# Reading a nanobody interface with a DUF1398 protein

The target was a DUF1398 family protein from Enterobacteriaceae, possibly a single domain of it. Its site combined the N terminus, neighboring helices and exposed β-strands.

Target sequence: MEFNEMIHGLFQQVRSKSNFFRFLTDLKHNNVSYYIYFVATGNVKIVTKADTYISMKSHRGLIKINAHASSGLAQIAAKRHFTGITEFDQYCQELARAGVFKWVVDIEDETRHYWSKDNTLLHTENFIKPT

Starting nanobody: EVQLLESGGGLVQPGGSLRLSCAASGRTDSIKIIGWFRQAPGKGREFVATIILIFNLAYYGDSVKGRFTISRDNSKNTAYLQMNSLRAEDTAVYYCAAIVTLNVEVDDPEDYQYWGQGTQVTVSS

Residues are numbered sequentially along each chain, not by an antibody scheme. Every structure and binding effect here was computed rather than measured. Each mutant was compared with the reference, the best design up to that point.

## CDR3 beside the target's Lys57

Modeling suggested that, with proline in place of Asp107, the binder lost much of its affinity. Both residues packed against target Lys57, but binder Glu105 lost contact with target Ser55, and binder Leu57 with target Met1 and Glu2. Proline's rigid ring may have distorted the loop.

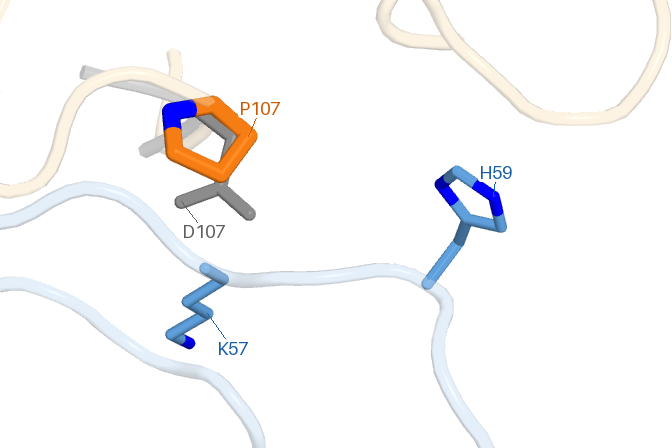
Proline in place of Asp107 near target Lys57 and His59, with the old side chain gray, the new one orange and target residues blue. Here and below, any dashes link polar atoms that lie close in one sampled model; some don't hold up in repeat predictions, and the text doesn't count them.

Assessed next, the mutant with asparagine in place of Asp107 was predicted to bind more strongly and became the reference. Asparagine kept the packing on target Lys57 and added a hydrogen bond to its backbone, although binder Glu105 lost its salt bridge to that lysine. An amide can donate a hydrogen bond where a carboxylate cannot, which may explain the gain.

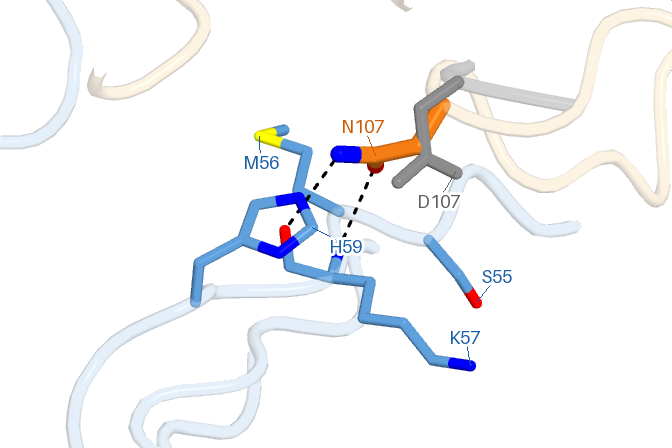
Asparagine in place of Asp107, with target Ser55, Met56, Lys57 and His59.

## Both loops along the target's strand

With phenylalanine in place of Ile52 and histidine in place of Asn107, predicted binding was far poorer. Binder Ile52 had rested on target Ile54, and Asn107 had held the target's Lys57 backbone. No reliable pose emerged, so neither swap could be blamed alone.

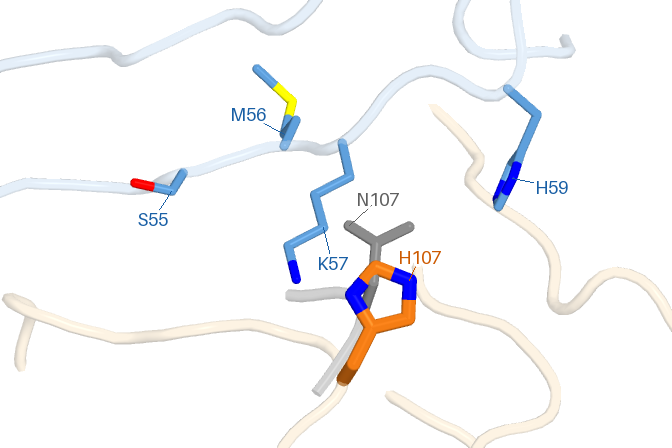
Histidine in place of Asn107, with target Ser55, Met56, Lys57 and His59.

Phenylalanine in place of Leu57, together with leucine in place of Asn103, appeared to impair predicted binding severely. Binder Leu57 had packed against target Met1, Phe3 and Phe23, while Asn103 had hydrogen-bonded to the target's Tyr53 backbone. The mutant could not be placed confidently, leaving its contacts unknown.

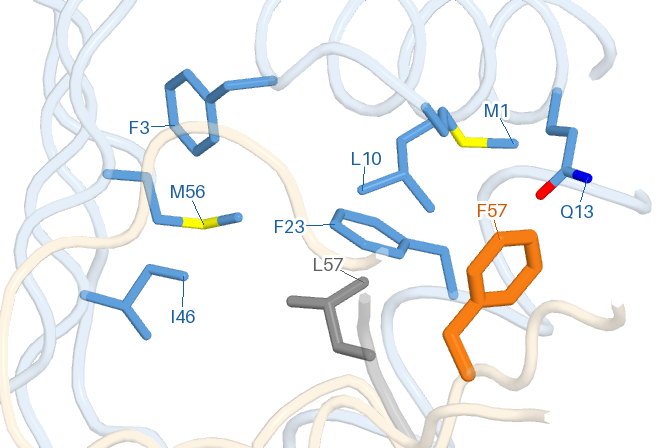
Phenylalanine in place of Leu57, with target residues including Met1, Phe3 and Phe23.

The next mutant carried valine in place of Ile52 and phenylalanine in place of Asn103. Predicted binding was greatly diminished, again without a trustworthy pose. Like leucine, phenylalanine has no side-chain group to bond with the target's Tyr53 backbone. That hinted at a need for asparagine, though position 103 was never changed alone.

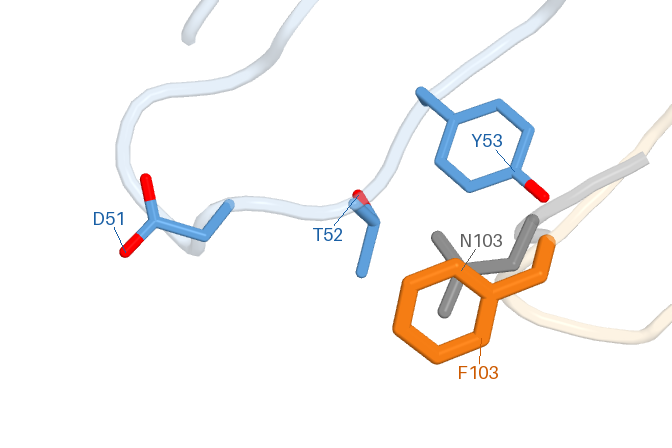
Phenylalanine in place of Asn103, laid onto the earlier design's pose, with target Asp51, Thr52 and Tyr53.

Modeling suggested that, with phenylalanine in place of Leu102 and isoleucine in place of Val106, the binder gained affinity. This mutant became the reference, retaining Asn107. Phe102 covered target Thr52 and Ile54, as leucine had. Ile106 kept valine's contacts with target Ser55 and Met56 and also reached target Phe3, as binder Ile52 now did. Some hydrogen bonds were lost elsewhere, so fuller hydrophobic packing was a plausible explanation, but neither swap earned sole credit.

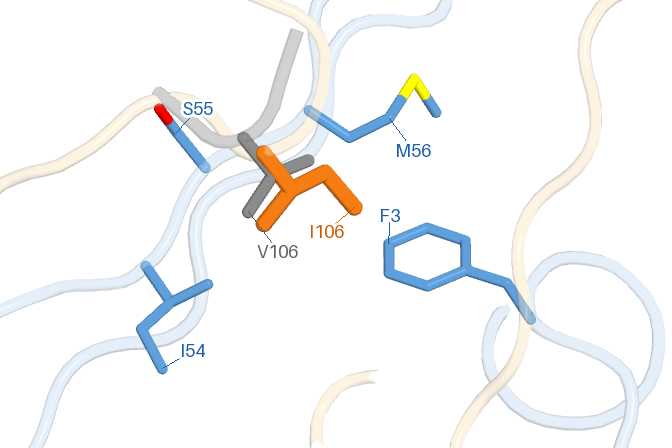
Isoleucine in place of Val106, with target Phe3, Ile54, Ser55 and Met56.

The mutant with leucine in place of Phe102 and aspartate in place of Asn107 was predicted to bind far less strongly than the reference. Position 102 kept its partners, but position 107 lost its bond to the target's Lys57 backbone, and binder Ile52 and Leu57 left target Phe3. Ile106 alone was evidently not enough to preserve the gains.

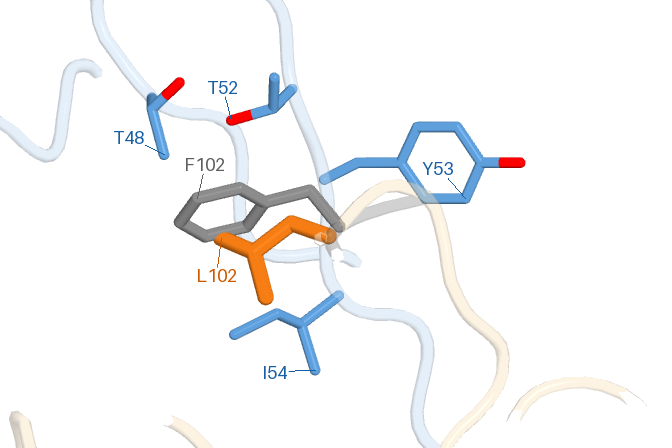
Leucine in place of Phe102, with target Thr48, Thr52, Tyr53 and Ile54.

## CDR2 at the target's N terminus

If histidine stood in place of Leu57, binding was expected to be much poorer. Leucine had nestled among target Met1, Phe3, Met6 and Phe23, whereas histidine touched only the phenylalanines. Binder Asn56 and Ala58 also lost their backbone bonds to target Met1. A flat, polar ring probably fitted this oily pocket badly.

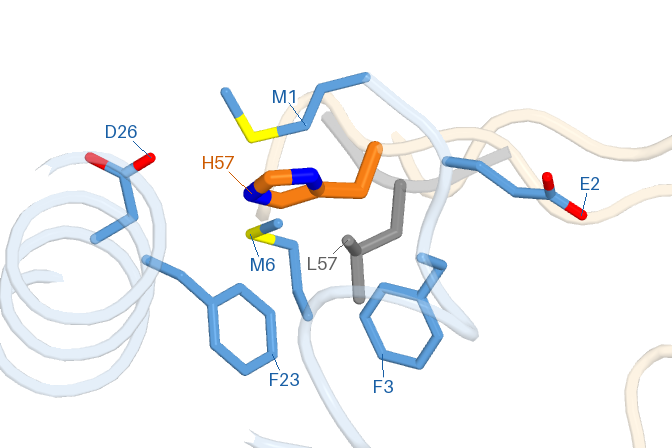
Histidine in place of Leu57, with target residues including Met1, Phe3, Met6 and Phe23.

Arginine in place of Leu57 appeared to impair predicted binding sharply. It formed a salt bridge with target Asp26 but sat near the like charge of target Arg22. Packing on both target methionines vanished, along with the backbone bonds to Met1. The new ion pair apparently could not repay those losses.

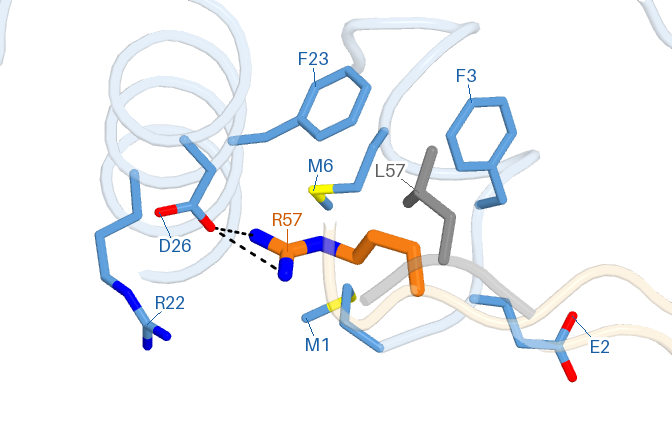
Arginine in place of Leu57, with target residues including Met1, Arg22, Phe23 and Asp26.

Aspartate in place of Tyr59 was examined next, and predicted binding was diminished. Like tyrosine, it contacted target Phe3 and Met56, but binder Ile52 and Leu57 lost touch with Phe3. A small, charged group was probably a poor substitute for a broad ring against these nonpolar residues.

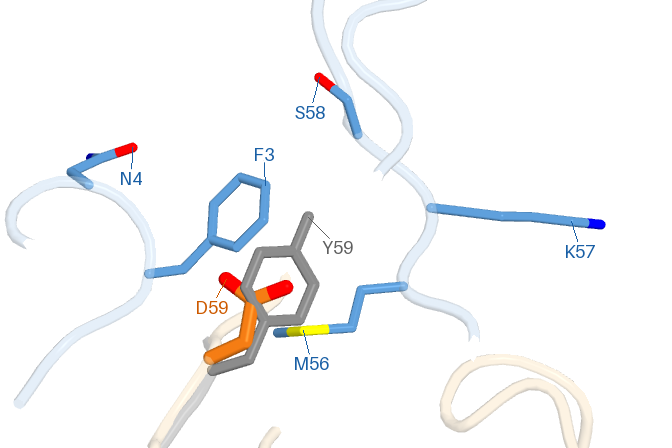
Aspartate in place of Tyr59, with target residues including Phe3 and Met56.

Modeling suggested that, with leucine in place of Tyr59, the binder lost affinity. Leucine also met target Phe3 and Met56, yet binder Ile52 and Ile106 slipped off Phe3. Hydrophobicity alone thus seemed insufficient, and tyrosine's size or shape may have organized the surrounding packing.

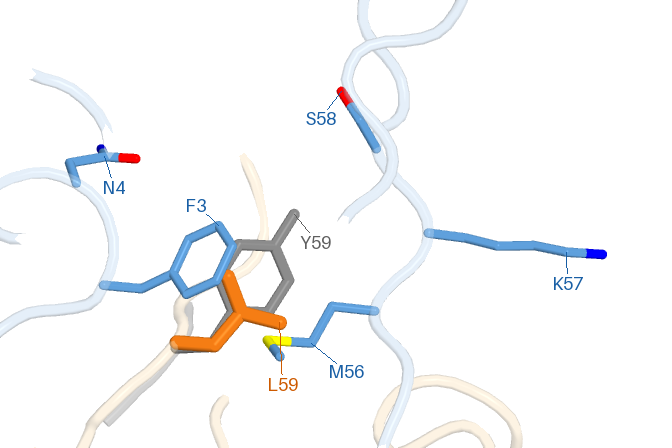
Leucine in place of Tyr59, with target residues including Phe3 and Met56.

## The target's hydrophobic surface from Ile54 to Phe23

The mutant with tryptophan in place of Phe55 and asparagine in place of Ala58 was predicted to bind about as strongly as the reference, which stayed. Tryptophan kept phenylalanine's contacts with target Leu27, Asn30, Val32 and Ile46, adding Thr48 and Ile54. Asn58 preserved the backbone bonds to target Met1 and Phe3. The added packing may have been offset elsewhere: binder Ile54 lost its bond to target Asn30, and Ile106 left target Phe3.

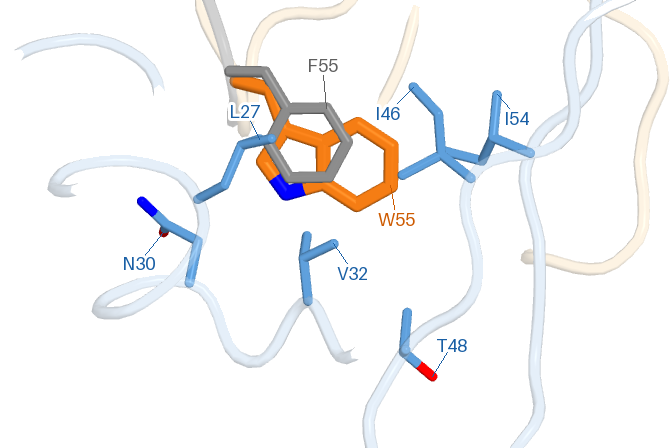
Tryptophan in place of Phe55, with target Leu27, Asn30, Val32, Ile46, Thr48 and Ile54.

If tryptophan stood in place of Ile52, binding was expected to be far poorer. The ring stayed on target Ile54 but traded target Phe3 for Ile46, which binder Phe55 no longer touched. Hydrogen bonds to target Asn30 and Met1 also broke, suggesting that the bulk crowded CDR2.

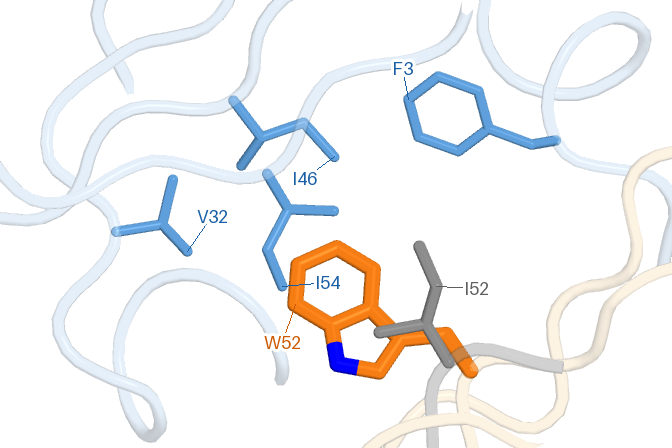
Tryptophan in place of Ile52, with target Phe3, Val32, Ile46 and Ile54.

Valine in place of Ile33, paired with phenylalanine in place of Leu57, appeared to impair predicted binding. In CDR1, the shorter valine lost steady contact with target Ile54. Phe57 kept target Phe3 and Phe23 but lost Met1 and Met6, and binder Asn56 released its bond to Met1. Either swap could have contributed.

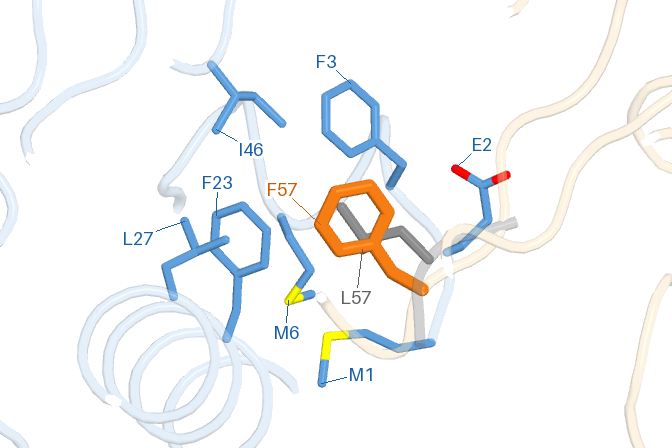
Phenylalanine in place of Leu57, with target residues including Met1, Phe3, Met6 and Phe23.

Here glutamine in place of Leu57 was examined, and predicted binding was greatly diminished. Glutamine only grazed target Met1, Met6 and Phe23, and both backbone bonds to Met1 disappeared. Since polar, charged and aromatic replacements all loosened this region, leucine's branched, nonpolar shape probably mattered.

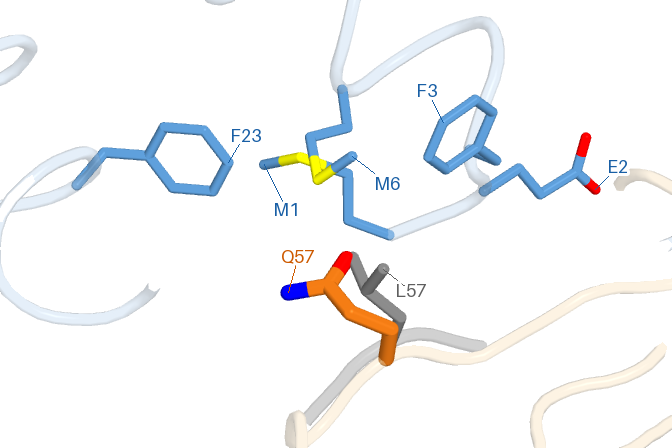
Glutamine in place of Leu57, with target Met1, Glu2, Phe3, Met6 and Phe23.

## What the target asked of a binder

The best design carried Phe102, Ile106 and Asn107. It had a confidently modeled interface and was predicted to bind better than the start.

Final nanobody: EVQLLESGGGLVQPGGSLRLSCAASGRTDSIKIIGWFRQAPGKGREFVATIILIFNLAYYGDSVKGRFTISRDNSKNTAYLQMNSLRAEDTAVYYCAAIVTFNVEINDPEDYQYWGQGTQVTVSS

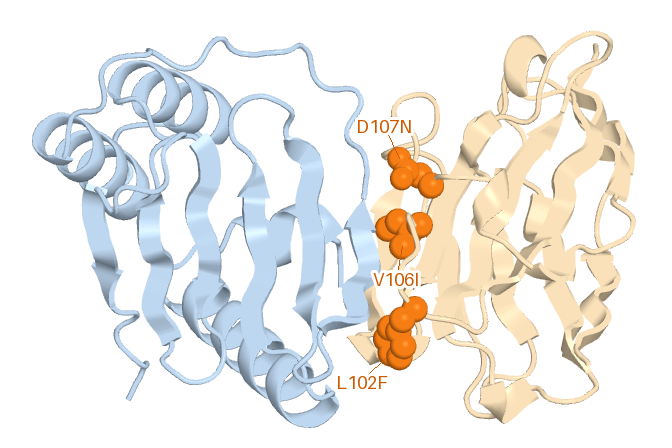
The final complex, with the target pale blue, the binder pale orange and the changed side chains as orange spheres.

The predictions favored backbone pairing backed by close-fitting hydrophobic side chains. In CDR2, that meant Leu57 in the target's N-terminal pocket, Tyr59 over target Phe3 and Met56, compact Ile52, and an aromatic residue at 55. In CDR3, they favored Phe102 and Ile106 as a pair, with Asn107, and more tentatively Asn103, bonding to the target's backbone.

They disfavored proline or aspartate at binder position 107, tryptophan at 52, aspartate or leucine at 59, and every tested replacement of Leu57, even one that gained a salt bridge.